# Edits to a minibinder against a HicB-like antitoxin

The target is a bacterial protein containing a HicB-like antitoxin domain, and the sequence used may cover only one domain. The binding site spans strands, neighbouring loops and a helical surface.

Target sequence: MSKLYYPAVFHETKPDEKGYWVEFPDLPGCLTQGETLEEAAEMAEDALGTWFAPNPLEPAQEFPVPSNPSDIKLQGRDFVLMIKYDGIEWAKRYNNKSVKKTLTIPAWLNDLADKNNINYSQTLQDALIKKLGI

Starting binder, 86 residues: GLSDPEVVARFGEALEAVKATIAAGLEAPKKDRRRRARLIERLKELKRIYEELAAQVTDPGVHSTILKMTEQVGKVIASFERKLRQ

This is the structural model for those sequences.
């Protein structure tokens, strides 16, 4: 796994709205967006990681050579930020092991769930799967 | 079905439509909830087109690329839906 930086073109939609959509010239179809620059940059990192390593244990074997930002033709208010792909940090984020989540629920709900022998972990997993549309 | 060159051509058309739809979604006034909802539905339609194209392609590299793009569009849809609910 290695550290690579890819130029991402940020297309500012309107000066007053501060929205951006983002594309990677070297990775056609790798797109994202954000309502703020910070959100757009964070989503660009996520998009890059998902593009190369949707399964972090099976990252891409080939990485396109990143374009030089000076070779990228920009229009209007577009600008380039170099977005990092760090294979090690990406793999740490998407470890497939079970994890503990510390959550707070109302006491009345907890008491009822306990009395009914509810499996909290399975219930949470089922609810998350349904919410994600899987 | 479609040949791989036809799939690539359809793919390119859909990609340009995705870019335009994302830009329109960001440009739409936040209070224009009806327009924003219609743009989300357009992205869902384009995502379905990607899914259909992925099912027809034989080249593993092209297939993998279409799936990656489909996932990226799905993430954009989820983001727009979340913001629409706010």
């Amino acid at each position: 796994m290695s550290k690579l930086y890819y130029p991402a073109v940020f297309h500012e939609t309107k000066p007053d709205e501060k929205g951006y959509w983002v594309e990677f010239p070297d990775l056609p179809g790798c797109l994202t967006q954000g309502e703020t620059l910070e959100e757009a940059a964070e989503m660009a990192e996520d998009a890059l990681g998902t593009w190369f390593a949707p399964n972090p244990l099976e990252p891409a074997q080939e990485f396109p050579v990143p374009s030089n930002p000076s070779d990228i033709k920009l229009q209007g208010r577009d600008f380039v930020l170099m977005i990092k792909y760090d294979g090690i940090e990406w793999a740490k984020r998407y470890n497939n092991k079970s994890v503990k989540k510390t959550l707070t629920i109302p006491a009345w709900l907890n008491d009822l769930a306990d009395k009914n022998n509810i499996n909290y972990s399975q219930t949470l997993q089922d609810a998350l799967i349904k919410k994600l549309g899987i | 079905g479609l040949s791989d060159p036809e799939v690539v051509a359809r793919f390119g058309e859909a990609l340009e439509a995705v870019k335009a739809t994302i830009a329109a979604g960001l440009e739409a006034p936040k209070k224009d909830r009806r327009r924003r909802a219609r743009l989300i539905e357009r992205l869902k339609e384009l995502k379905r087109i990607y899914e259909e194209l992925a099912a027809q392609v034989t080249d593993p590299g092209v297939h993998s690329t279409i799936l990656k793009m489909t996932e990226q569009v799905g993430k954009v849809i989820a983001s727009f839906e979340r913001k629409l609910r706010q």

Binder helix 1 lay across target strand residues W21 and L31, while helix 3 ran past target D46, T50 and W51. All structures and outcomes came from comparing computed models, and none was measured. Each mutant was built on, and judged against, the best design so far, called the template.

## G25L and S79R

Binder G25, in helix 1, had no steady target contact, while S79, in helix 3, hydrogen-bonded to target Q33. The mutant ranked better and became the template. L25 made no steady contact either, but R79 hydrogen-bonded to target T32 and Q33 and rested against M43. Arginine's reach probably helped, although neither edit was tested alone.

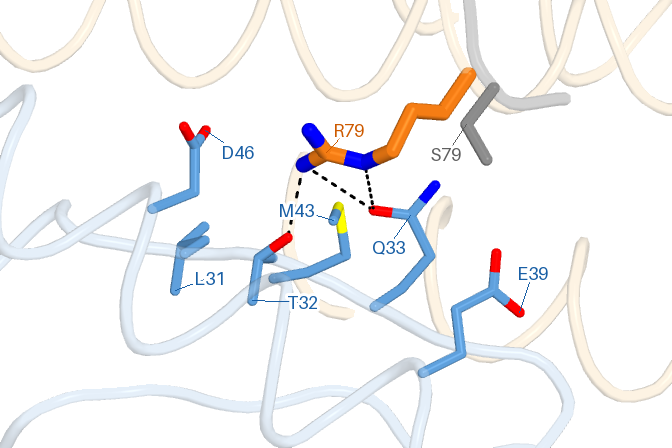
S79R, with the old side chain gray, the new one orange, and target residues including T32, Q33 and M43 blue. Throughout, dashed lines are the polar contacts of just the one model drawn; the text counts only contacts that most of the models share.

## E27R and M69K

Binder E27, in helix 1, touched target T13 and K14, and M69, in helix 3, lay against target G29 and W51. This pair ranked far worse and was dropped. The model could not place the binder with confidence. Burying a lysine's charge beside target W51 may have been costly, but E27R could also have contributed.

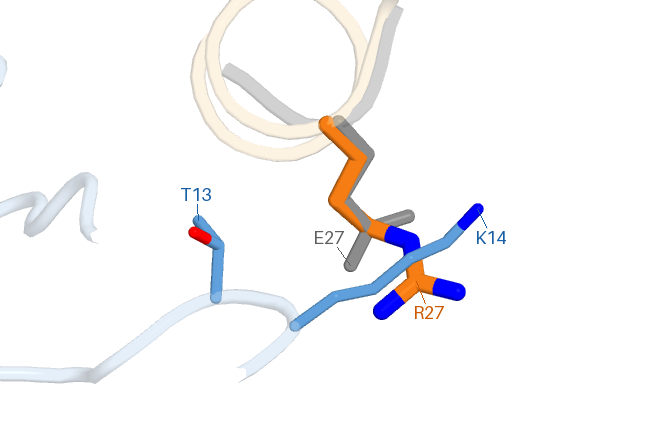
E27R laid onto the template's pose, near target T13 and K14.

## E27Q

Binder E27, beside target T13 and K14, was next changed alone. Predicted binding was about the same, and the template stayed. Q27 still touched target T13, suggesting that this position did not need a negative charge.

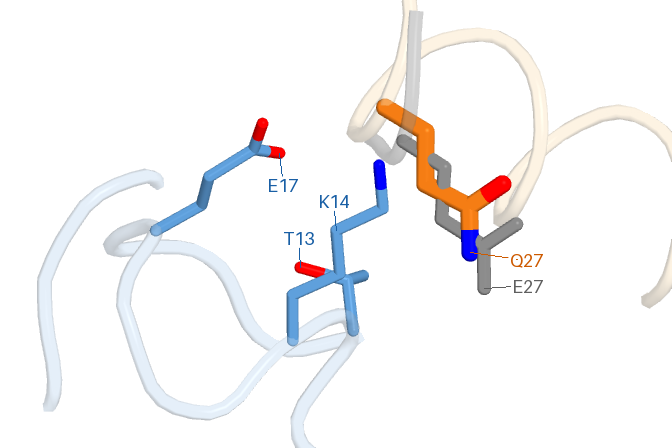
E27Q with target T13, K14 and E17.

## L15Q and A23L

In binder helix 1, L15 grazed target G29 and L31, and A23 grazed target W21. By the model, the mutant was far less likely to bind, and it was discarded. Q15 had no steady contact, L23 only brushed target T13, and binder K19 and E27 lost their packing against target L31 and T13, respectively. Either edit may have unsettled the helix's fit.

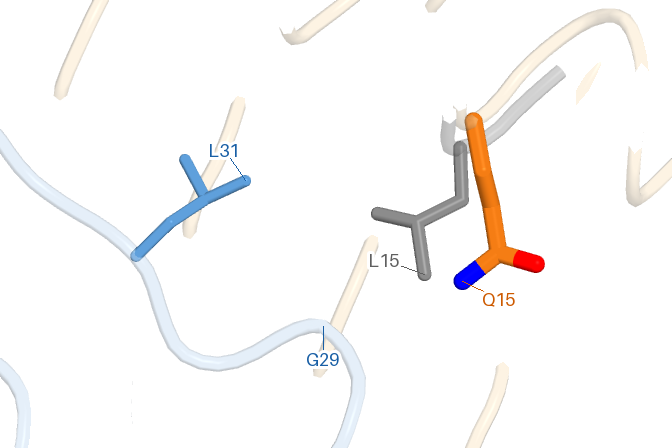
L15Q with target G29 and L31.

## E71Q

Binder E71, in helix 3, rested against target T50. The ranking was essentially unchanged, so the edit was not kept. Q71 made the same contact, which apparently did not depend on charge.

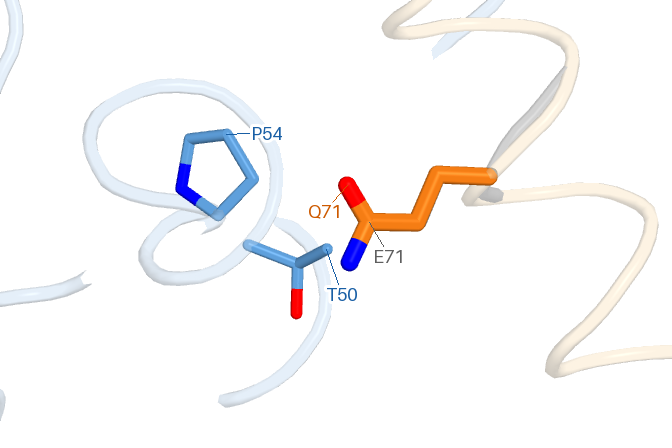
E71Q with target T50 and P54.

## L15N and K30N

Binder L15 lightly touched target G29 and L31, while K30, in a binder loop, formed a salt bridge with target E35. The edits were predicted to weaken binding greatly and were left behind. No reliable pose emerged. Losing a nonpolar side chain, a charge pair or both could account for this.

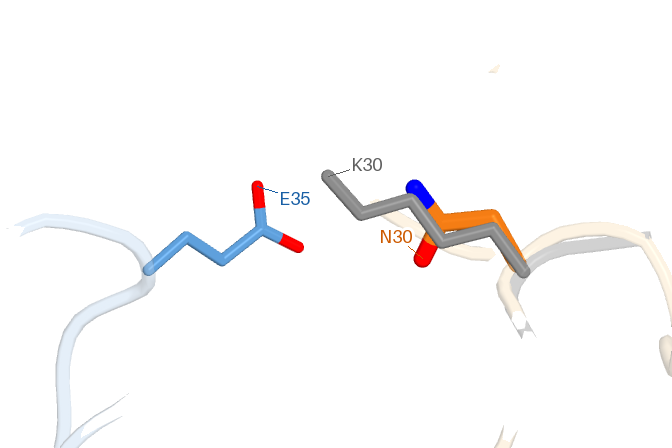
K30N laid onto the template's pose, near target E35.

## L26S and E27L

Binder L26, in helix 1, nestled among target T13, Y20, W21 and Q33, while binder E27 met target T13 and K14. The mutant ranked worse, leaving the template in place. Both new residues touched target T13, and S26 made a backbone hydrogen bond to target K14. Serine probably could not replace leucine's packing against the aromatic residues, though its effect was not isolated.

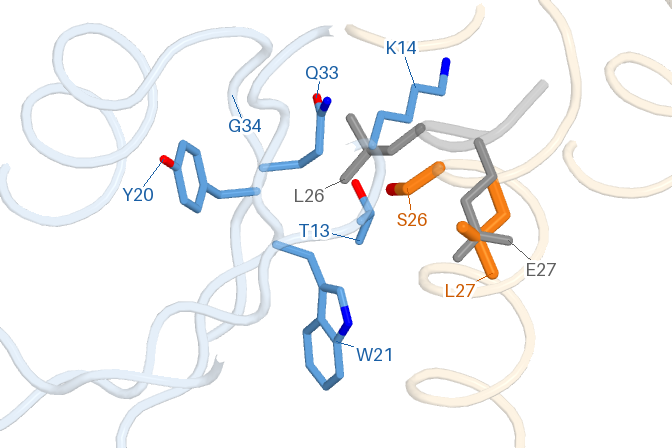
L26S and E27L with target T13, K14, Y20, W21 and Q33.

## M69S

Binder M69 sat against target G29 and W51. With serine there, the binder was predicted to bind more tightly, and it became the template. S69 still touched target G29 and hydrogen-bonded to the backbone of target P28, while binder L15 gained packing against target P28 and L31. A small side chain may have let this target loop settle closer.

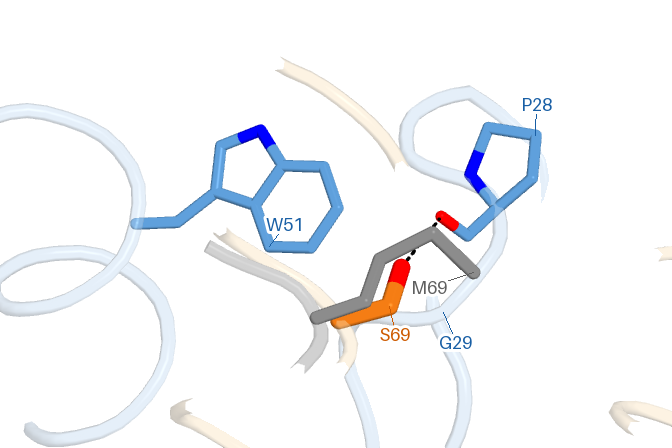
M69S with target P28, G29 and W51.

## K19I and K83Y

Binder K19, in helix 1, lay along target W21 and L31 and formed a salt bridge with E23. Binder K83, in helix 3, paired with target E35 and E39. Replacing both was predicted to weaken binding, so the lysines stayed. I19 retained only target W21, while Y83 touched target E35 and E39 and hydrogen-bonded to the latter. The lost salt bridges are a plausible cause, along with reduced packing by binder L15 and I22.

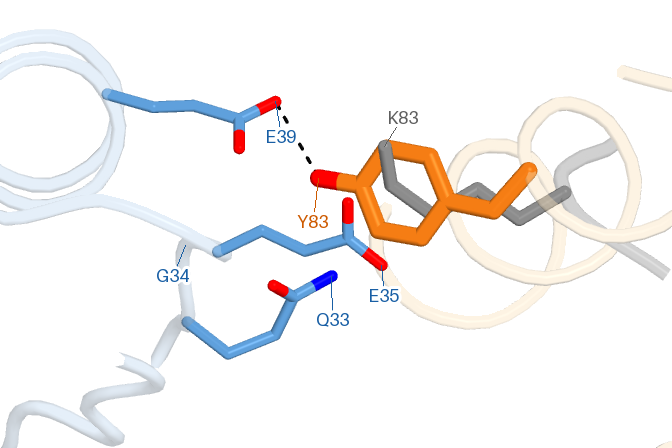
K83Y with target Q33, E35 and E39.

## Y50M

Binder Y50, in helix 2, made no lasting contact with the target. The mutant ranked about level with the template and was not adopted. M50 likewise stayed off the interface, and contacts gained and lost elsewhere had no clear net effect.

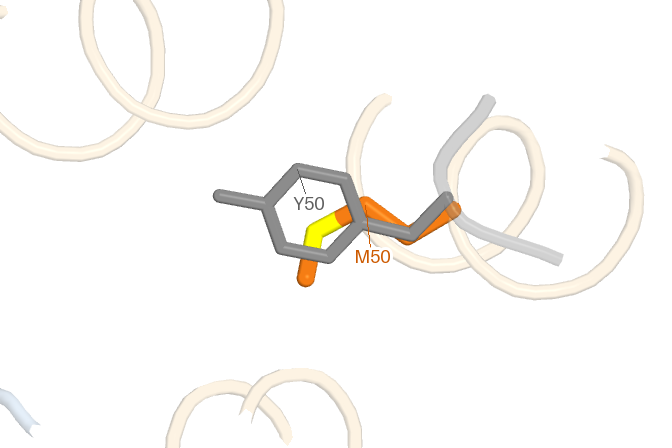
Y50M, with no target residue near enough to be drawn.

## Q72V

Binder Q72, in helix 3, touched target C30, A47 and W51 and hydrogen-bonded to the A47 backbone. The edit was predicted to strengthen binding and entered the template. V72 fitted against target C30, L31 and T50, while binder S64 and K68 gained hydrogen bonds to target E58 and Q61, respectively. A compact hydrophobic residue seemed to suit this largely nonpolar patch enough to outweigh the lost hydrogen bond.

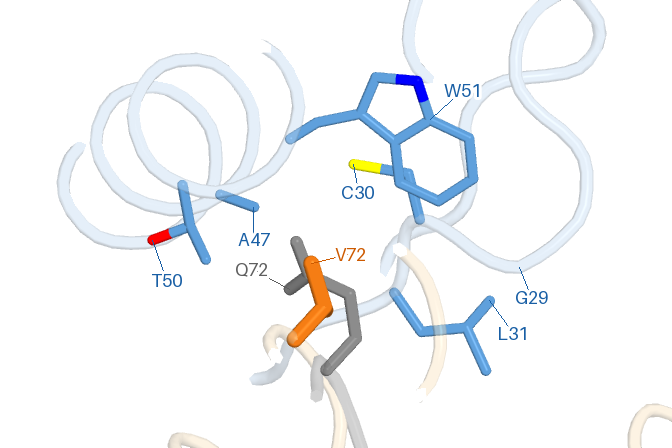
Q72V with target C30, L31, A47, T50 and W51.

## F11W

Binder F11, in helix 1, just reached target P28. Predicted binding hardly moved, and the template kept phenylalanine. W11 pressed against target P28 and G29, and binder R79 traded a salt bridge with target E39 for one with D46. The added contact did not explain the flat result.

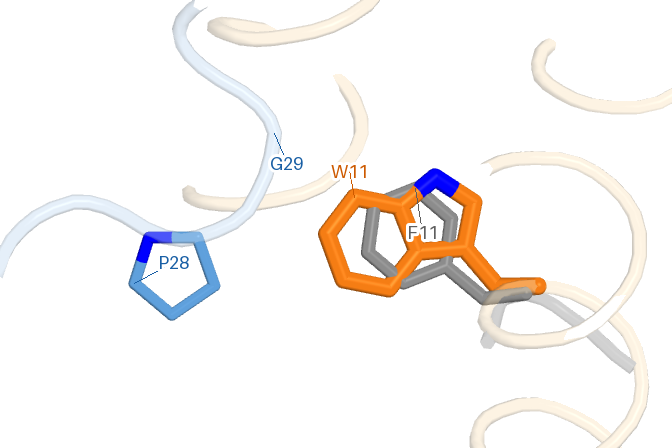
F11W with target P28 and G29.

## L26V

Binder L26 contacted target T13, Y20, W21 and Q33. Valine ranked about the same and was not carried forward. V26 exchanged target W21 for G19 and kept the rest, while binder A23 picked up target W21. A smaller hydrophobic side chain thus appeared sufficient.

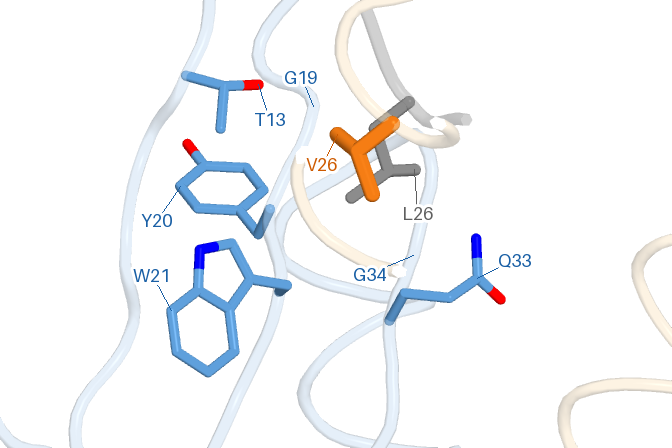
L26V with target T13, G19, Y20, W21 and Q33.

## L15Q and E71F

Binder L15 now lay against target P28, G29 and L31, whereas binder E71 only skimmed target T50. This mutant was predicted to bind more weakly and was set aside. Q15 merely brushed target P28 and G29, and F71 remained marginal at target T50. Lost packing at position 15 is the likelier cause: every mutant with a polar residue there ranked worse, although each carried a second edit.

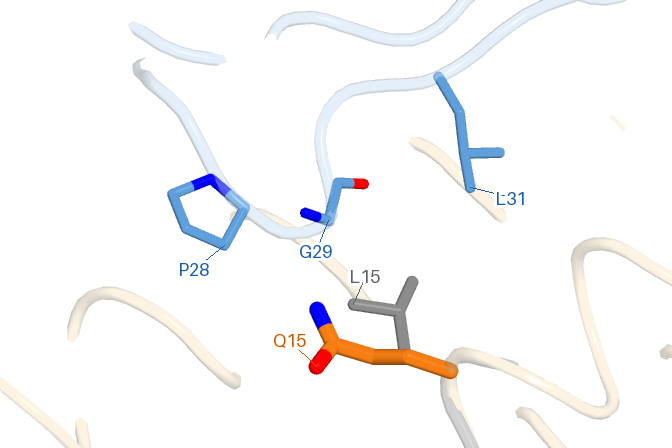
L15Q with target P28, G29 and L31.

## F11M and F80A

Binder F11 made glancing contact with target P28, and F80, in helix 3, leaned on target Q33. The pair ranked far worse and was not kept. M11 grazed target P28 and G29, and A80 had no steady contact. The binder shifted, and its I22, K30 and S64 lost contacts with target W21, E35 and E58, respectively. The bulk of F80 may have braced the pose, though F11M could share the blame.

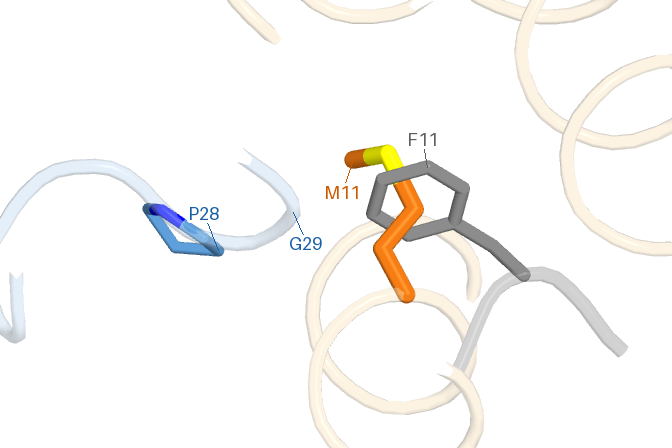
F11M with target P28 and G29.

## S69H and F80Y

Binder S69 touched target G29, and binder F80 touched target Q33. The model made this mutant much less likely to bind, so the template stood. Its placement was too uncertain to assign contacts. Histidine's rigid ring may have crowded a loop that had accommodated serine and flexible methionine, but the tyrosine's added hydroxyl could also have mattered.

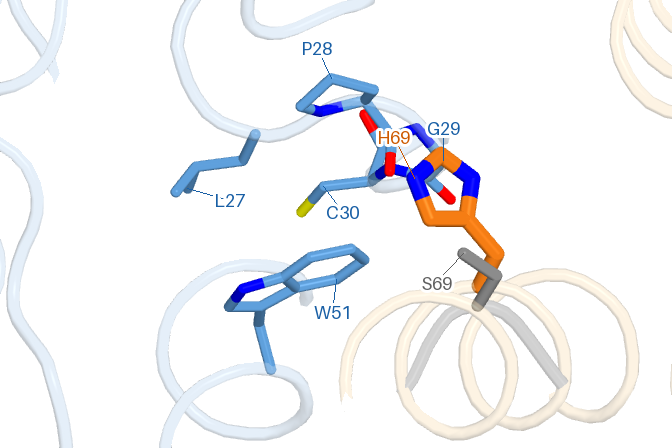
S69H laid onto the template's pose, near target P28, G29, C30 and W51.

## G25L, M69S, Q72V and S79R together

The best design overall was the template that emerged from Q72V. It carried these four edits, ranked far better than the start and had a confidently predicted interface.

Final sequence: GLSDPEVVARFGEALEAVKATIAALLEAPKKDRRRRARLIERLKELKRIYEELAAQVTDPGVHSTILKSTEVVGKVIARFERKLRQ

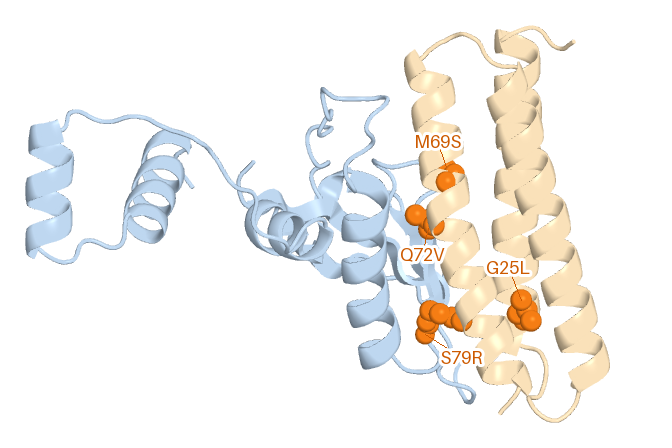
The final complex, with the target pale blue, the binder pale orange and side chains that differ from the start as orange spheres.

## What the target wants from a binder

On binder helix 1, the predictions favored hydrophobic side chains: L15 against target P28, G29 and L31, I22 against target W21 and L31, and leucine or valine at position 26 near target Y20. On helix 3, they favored compact residues, with serine at 69 beside target G29 and valine at 72 beside target C30. The better designs also kept F80 against target Q33 and K68 against target W51.

Around this core, long, positive side chains appeared to suit the target's acids. Binder K19 paired with target E23, K30 and K83 with target E35, K75 with target D46, and R79 and K83 with target E39. Binder positions 11, 27, 50 and 71 each tolerated a single edit without predicted gain.

The warnings all came from paired edits and are therefore less certain. The predictions disfavored polar residues at binder positions 15 and 26, lysine or histidine at 69, alanine or tyrosine at 80, and removal of the salt-bridging lysines at 19, 30 and 83.